# A minibinder against a DUF6378 domain-containing protein

The target is a DUF6378 domain-containing protein from Alphaproteobacteria, and the binder has 88 residues. All structures and binding outcomes here are computed predictions, not measurements.

Target sequence: MRHANRLLEEASRILAERGESYGSPQPLFENVAKRWSLTLGVDVSAEQVITCLIDLKLARLNSSPGHQDSILDVAGYAAILNEITNNNGGAYGA

Starting design: SSREVEELERFLDSLPSPEARAAVFGLEVDEEGGYALFFYPSEEDLAELAAFNILGMSDEEIREIEEEFGPEVARAFREERRRRREAQ

This is the structural model for those sequences.
Amino acid sequence: MRHANRLLEEASRILAERGESYGSPQPLFENVAKRWSLTLGVDVSAEQVITCLIDLKLARLNSSPGHQDSILDVAGYAAILNEITNNNGGAYGA
Amino acid sequence: SSREVEELERFLDSLPSPEARAAVFGLEVDEEGGYALFFYPSEEDLAELAAFNILGMSDEEIREIEEEFGPEVARAFREERRRRREAQ
């Protein structure tokens, strides 16, 4: 599990660094979702923005399965998706 | 492709501000003028995201671009949308 753990540690490091610069991901991606809703003419959520960014990386991996930057980014965006979902679930009362 | 990346870079360079460039992707700008993202897309990923956003851009969104960035920027977006739709 050494390579798997190192990947997750690297994603965690990036999240901490960027969190200091940008703050919480939820308001950032809610603003992106608002802009994409205008573009697409349908309601787009912050979670859907993140899923779209993950889909771009998965498409890259279909053509280059070992591309490490894409694997790292999928893990990182999955963690961001979890953060946004649990913040929305905070109103849920977990 | 590298051609799609070069064409994207040329279009971005024609825009007057980081905020106008971020509108190509529906993204926000950070304090340093870059795109505010946690994990940065590759140049090829950005080209795909730009194509998706520009091809899908509504007339309503282009009017909002005009209100925010002026008629010259809005015309550039409309022309690029037309160019990309015709190339499909």

The binder lies across a largely helical surface. Its loop residues Phe38 and Phe39 nestle among target side chains including Leu15, Tyr22, Phe29, Tyr77 and Ile80. Its third helix presents acidic groups to target Lys57 and Arg60, and nonpolar groups to target Trp36 and Leu40. Each variant is built on and compared with the reference, the best design so far.

## 1. G26Q and E28Y

Binder Gly26 grazes target Val32, Arg35 and Trp36, while binder Glu28 touches target Leu28 and Asn31 and pairs with Arg35. If both swaps are made, predicted binding is far worse. No reliable pose emerges; crowding or the lost charge could be responsible.

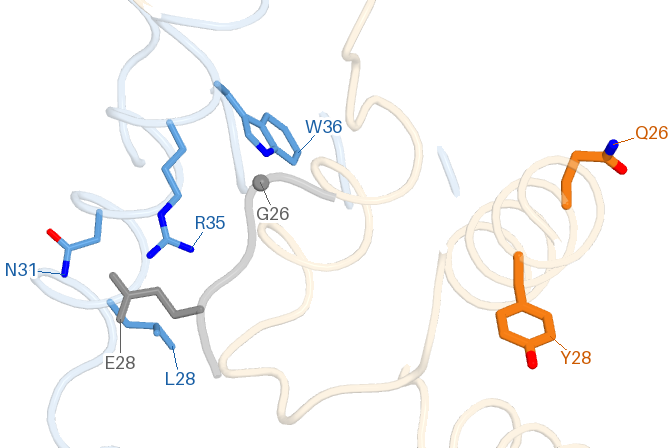
G26Q and E28Y overlaid on the reference pose, with old side chains gray, new ones orange, and target Leu28, Asn31, Arg35 and Trp36 blue. These views use one predicted model apiece and draw its polar contacts as dashes; the discussion ignores those that don't recur across predictions.

## 2. L27E and E64M

Binder Leu27 rests on target Val32, and binder Glu64 brushes target Leu38. The computed effect on binding is strongly unfavorable. The binder cannot be placed with confidence, perhaps because a charge replaces a nonpolar contact, although neither swap is tested alone.

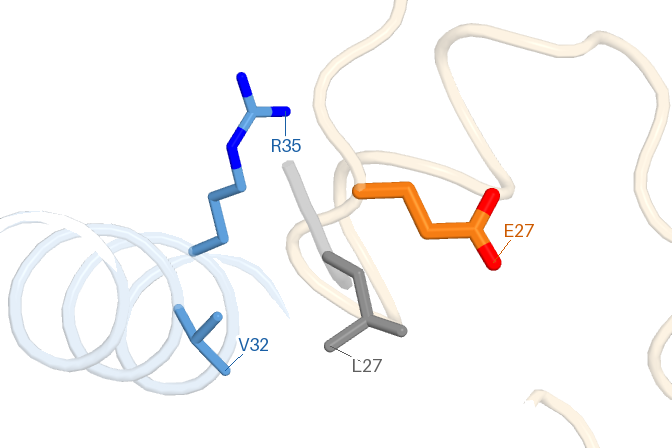
L27E beside target Val32 and Arg35.

## 3. E44D and N53V

In the binder's third helix, Glu44 lies against target Arg60, and Asn53 skims target Trp36 and Thr39. These swaps render the binder far less potent in the prediction. With no dependable pose, contacts cannot explain why.

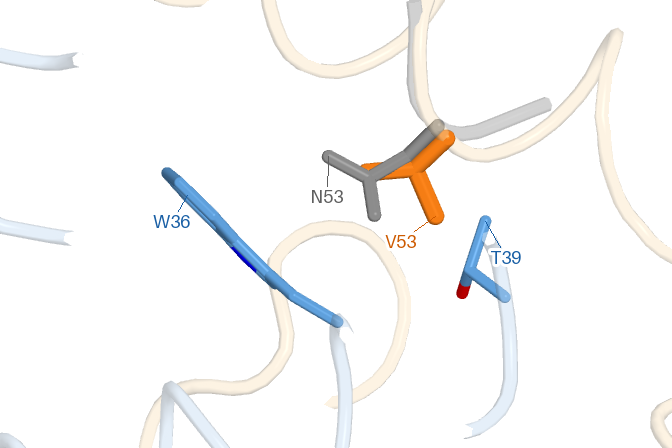
N53V near target Trp36 and Thr39.

## 4. D45E

Binder Asp45 forms salt bridges with target Lys57 and Arg60. Carrying D45E, the design is expected to bind far more weakly than the reference. Its placement becomes uncertain. Since the charge is unchanged, the extra methylene probably spoils the geometry of these bridges.

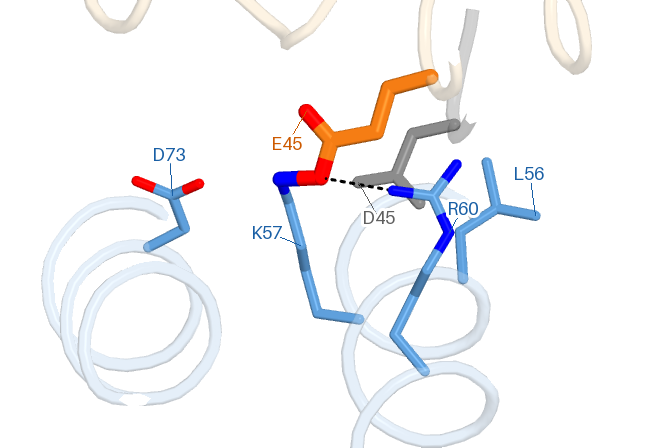
D45E among target Leu56, Lys57, Arg60 and Asp73.

## 5. E61Y

Glu61, in the binder's fourth helix, touches target Leu38 and hydrogen-bonds to Thr39. With E61Y, modelled binding improves greatly, and this variant becomes the reference.

Tyrosine gives up the hydrogen bonds but still covers both residues. Target Thr39 also gains a contact with binder Met57 and a backbone hydrogen bond with binder Ser58. An aromatic ring probably suits this uncharged patch better than a carboxylate, which is costly to remove from water.

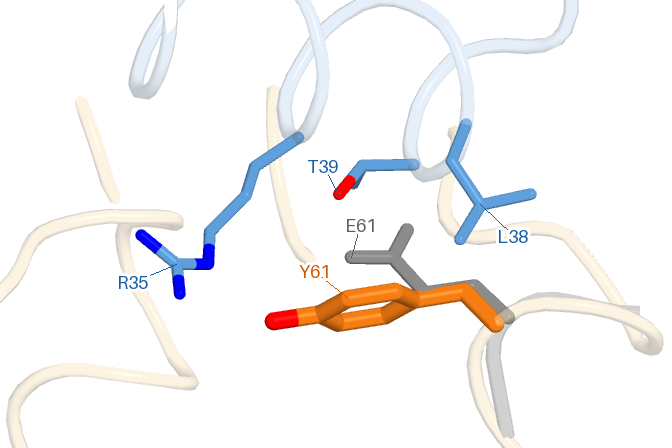
E61Y beside target Arg35, Leu38 and Thr39.

## 6. S58F

Binder loop residue Ser58 hydrogen-bonds to the target backbone at Leu38 and Thr39. If it becomes phenylalanine, the design is predicted to bind less well. The ring reaches target Leu40 and Gly41, but the bond to Leu38 disappears, suggesting that the hydroxyl is worth more than the added packing.

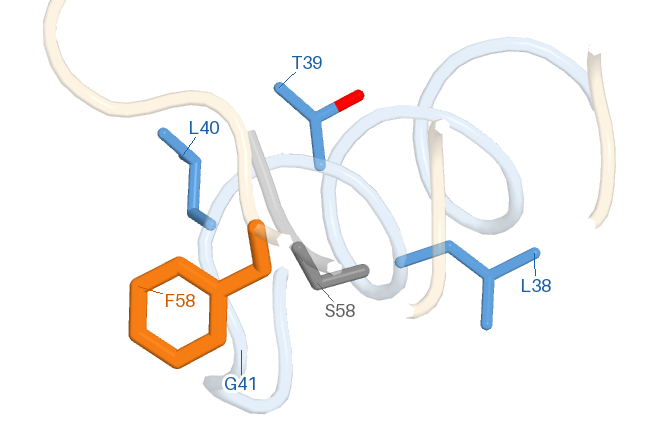
S58F with target Leu38, Thr39, Leu40 and Gly41.

## 7. F38I

Binder Phe38 fills a pocket lined by target Leu15, Arg18, Gly19, Tyr22, Pro25, Leu28, Phe29 and Ile80. The swap's predicted effect is strongly unfavorable. Isoleucine makes a backbone hydrogen bond to Arg18 but keeps side-chain contact only with Tyr22, Leu28 and Ile80. Being hydrophobic is apparently not enough without the ring's breadth.

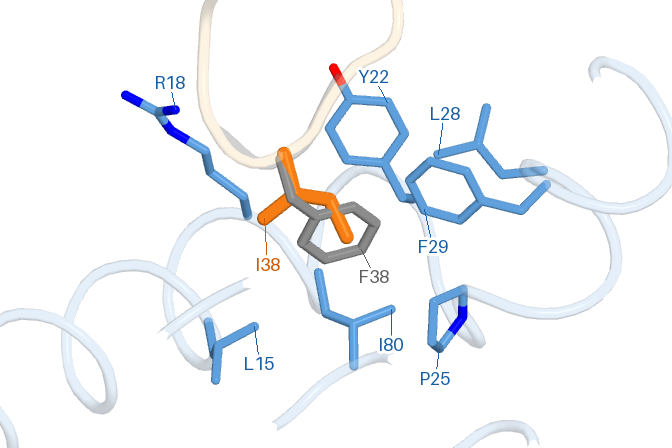
F38I amid target Leu15, Arg18, Tyr22, Leu28, Phe29 and Ile80.

## 8. L49Q

Leu49, in the binder's third helix, leans on target Trp36. L49Q renders the binder far less potent, as modelled. Glutamine only grazes target Trp36 and Leu56, and its polar amide is probably a poor partner for these hydrophobic side chains.

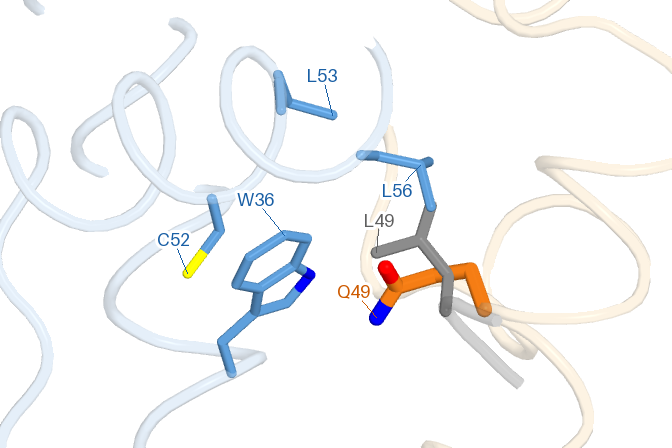
L49Q near target Trp36, Cys52, Leu53 and Leu56.

## 9. F39L and E44I

Binder Phe39 sits among target Ala11, Ile14, Leu15, Asp73, Gly76, Tyr77 and Ile80, while binder Glu44 now forms a salt bridge with target Arg60. Carrying both swaps, the design is predicted to be a far weaker binder. No convincing pose remains, which could reflect an underfilled pocket, the lost charge pair, or both.

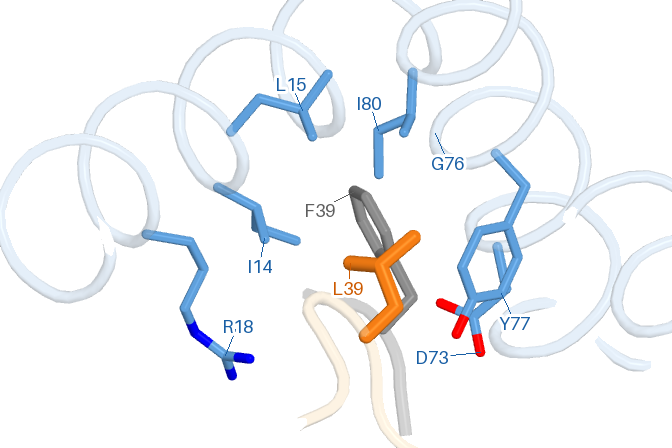
F39L among target Ile14, Leu15, Asp73, Gly76, Tyr77 and Ile80.

## 10. D30K

Binder loop residue Asp30 touches target Tyr22 and hydrogen-bonds to it. With D30K, computed binding deteriorates sharply. The pose is unresolved, but lysine cannot accept a hydrogen bond as aspartate does, which may contribute.

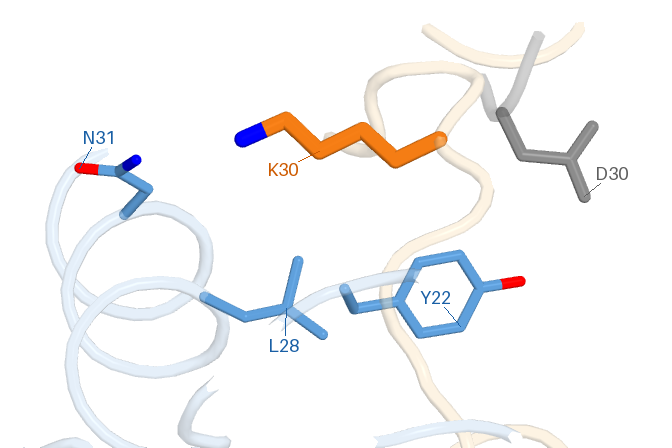
D30K overlaid on the reference pose, near target Tyr22, Leu28 and Asn31.

## 11. F38P

Binder Phe38 spans the pocket between target Leu15, Tyr22, Phe29 and Ile80. If proline takes its place, predicted binding is worse. Proline touches target Arg18, Phe29, Tyr77 and Ile80, and binder Glu28 loses its salt bridge to target Arg35. Incomplete filling is again the likely cause, though the contacts do not explain why proline costs less than isoleucine.

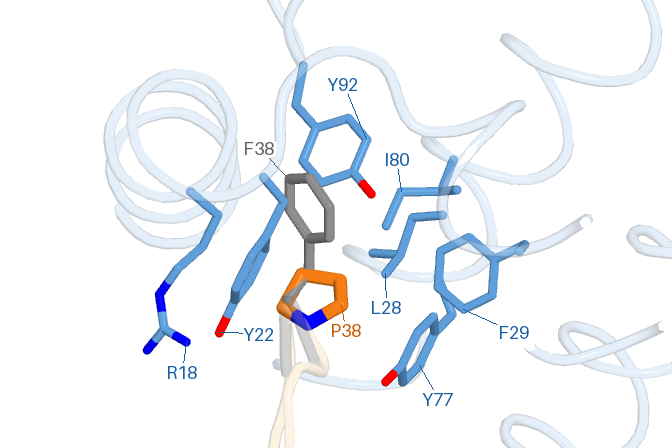
F38P amid target Arg18, Tyr22, Phe29, Tyr77 and Ile80.

## 12. A36W

Binder loop residue Ala36 tucks against target Tyr22. The modelled effect of tryptophan here is strongly unfavorable. No trustworthy pose results, plausibly because an indole cannot fit where a methyl group sat.

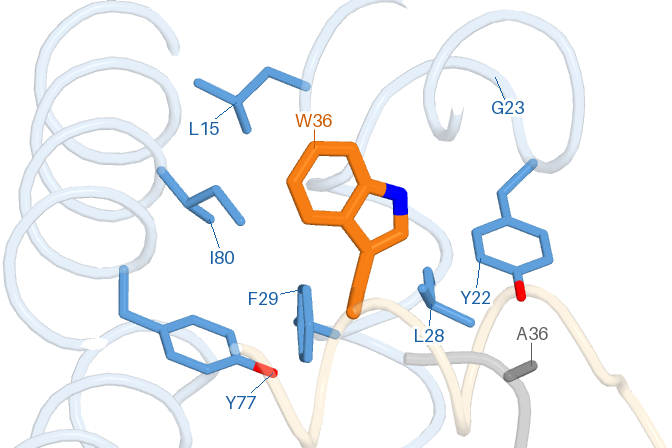
A36W overlaid on the reference pose, near target Tyr22, Gly23, Leu28 and Phe29.

## 13. N53L

Binder Asn53 rests against target Thr39. N53L renders the binder more potent in the prediction and joins E61Y in the reference.

Leucine keeps that contact and adds target Trp36 and Leu40, probably extending the helix's hydrophobic face. Valine fares badly here in variant 3, but it is shorter, less suited to helices, and accompanied by E44D.

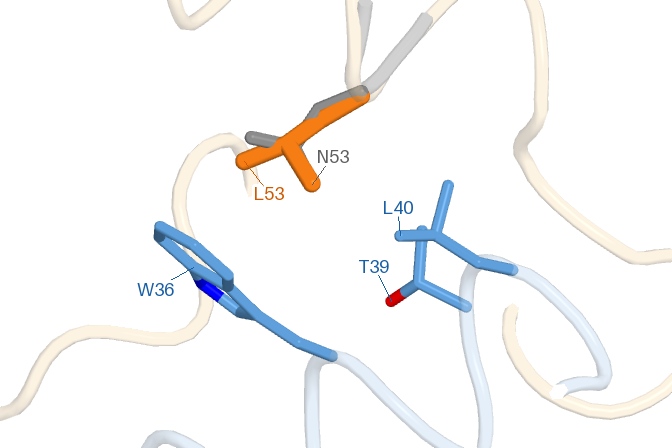
N53L beside target Trp36, Thr39 and Leu40.

## 14. E28D and Y40S

Binder Glu28 hydrogen-bonds to target Asn31 and pairs with Arg35. Binder Tyr40 lies on target Arg18 and hydrogen-bonds to Tyr22 and, through its backbone, Lys57. Carrying both swaps, the design is expected to bind more strongly, and it becomes the reference.

Asp28 keeps the salt bridge and touches target Leu28, while Ser40 retains only the backbone bond. Binder Phe52 gains contact with target Trp36 and Cys52. The smaller side chains may let the binder settle differently, but neither can be credited alone.

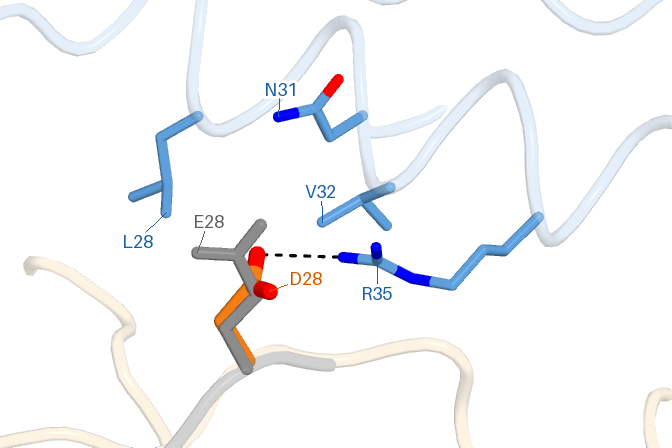
E28D with target Leu28, Asn31, Val32 and Arg35.

## 15. L37G and S40Y

Binder Leu37 touches target Phe29 and makes a backbone hydrogen bond to Tyr22; binder Ser40 makes one to target Lys57. With these swaps, predicted binding deteriorates greatly.

Gly37 bonds to target Arg18 instead, and the restored Tyr40 also engages Arg18. Target Phe29 loses contact with binder positions 37 and 38. Since earlier references tolerate Tyr40, a loop loosened by glycine is the likelier cause, though it is not isolated.

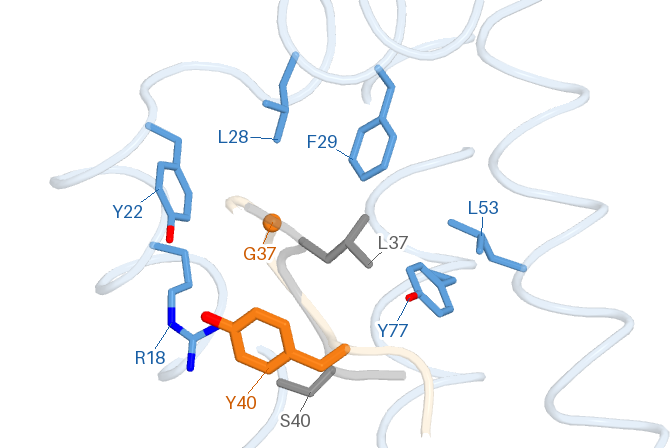
L37G and S40Y near target Arg18, Tyr22, Phe29 and Tyr77.

## 16. D28Q and F52N

Binder Asp28 touches target Leu28 and pairs with Arg35, while binder Phe52 covers target Trp36, Leu40 and Cys52. If both become neutral amides, expected binding is far worse. No clear pose survives; losing either the salt bridge or the aromatic cover could account for this.

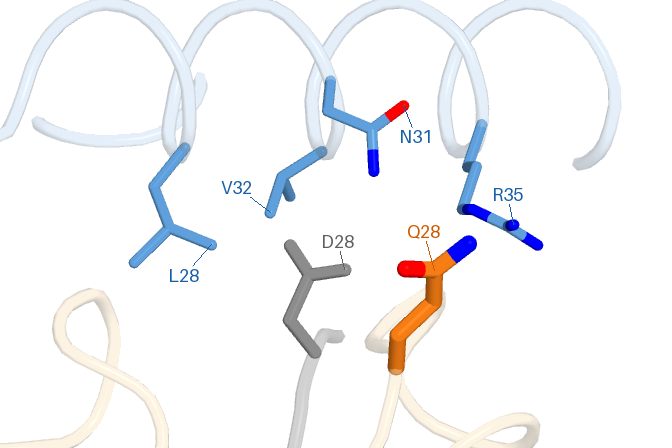
D28Q beside target Leu28, Asn31, Val32 and Arg35.

## What the target wants

The best design is variant 14, which carries E28D, Y40S, N53L and E61Y. Its interface is confidently modelled, and its predicted binding is far better than that of the starting design.

Final sequence: SSREVEELERFLDSLPSPEARAAVFGLDVDEEGGYALFFSPSEEDLAELAAFLILGMSDEYIREIEEEFGPEVARAFREERRRRREAQ

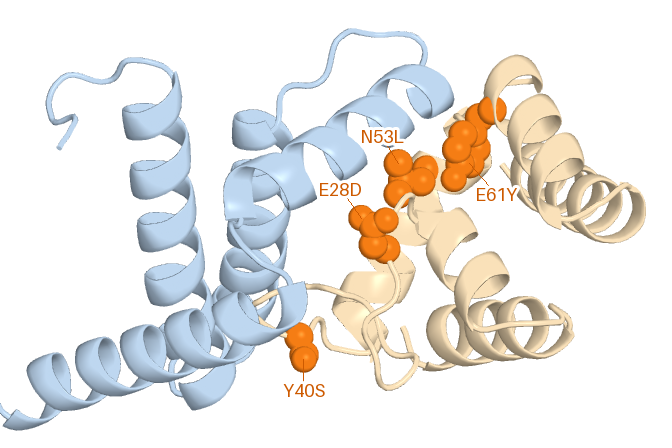
The final complex, with the target pale blue, the binder pale orange, and side chains that differ from the start as orange spheres.

The predictions favor a binder anchored by Phe38 and Phe39, with a small residue at 36 and leucines retained at 27 and 37. They also favor a hydrophobic helix face of Leu49, Phe52 and Leu53 around target Trp36, and tyrosine at binder position 61 over target Leu38 and Thr39.

Around this core, the preferred polar side chains are short: binder Asp45 for target Lys57 and Arg60, Asp30 beside target Tyr22, and Ser58 for the target backbone. Binder Asp28, facing target Arg35, is favored together with Ser40.

On this computed evidence, the changes to avoid are shrinking the aromatic anchors, making hydrophobic contacts polar, adding bulk at binder positions 36 or 58, reversing the charge at 30, and lengthening the acid at 45.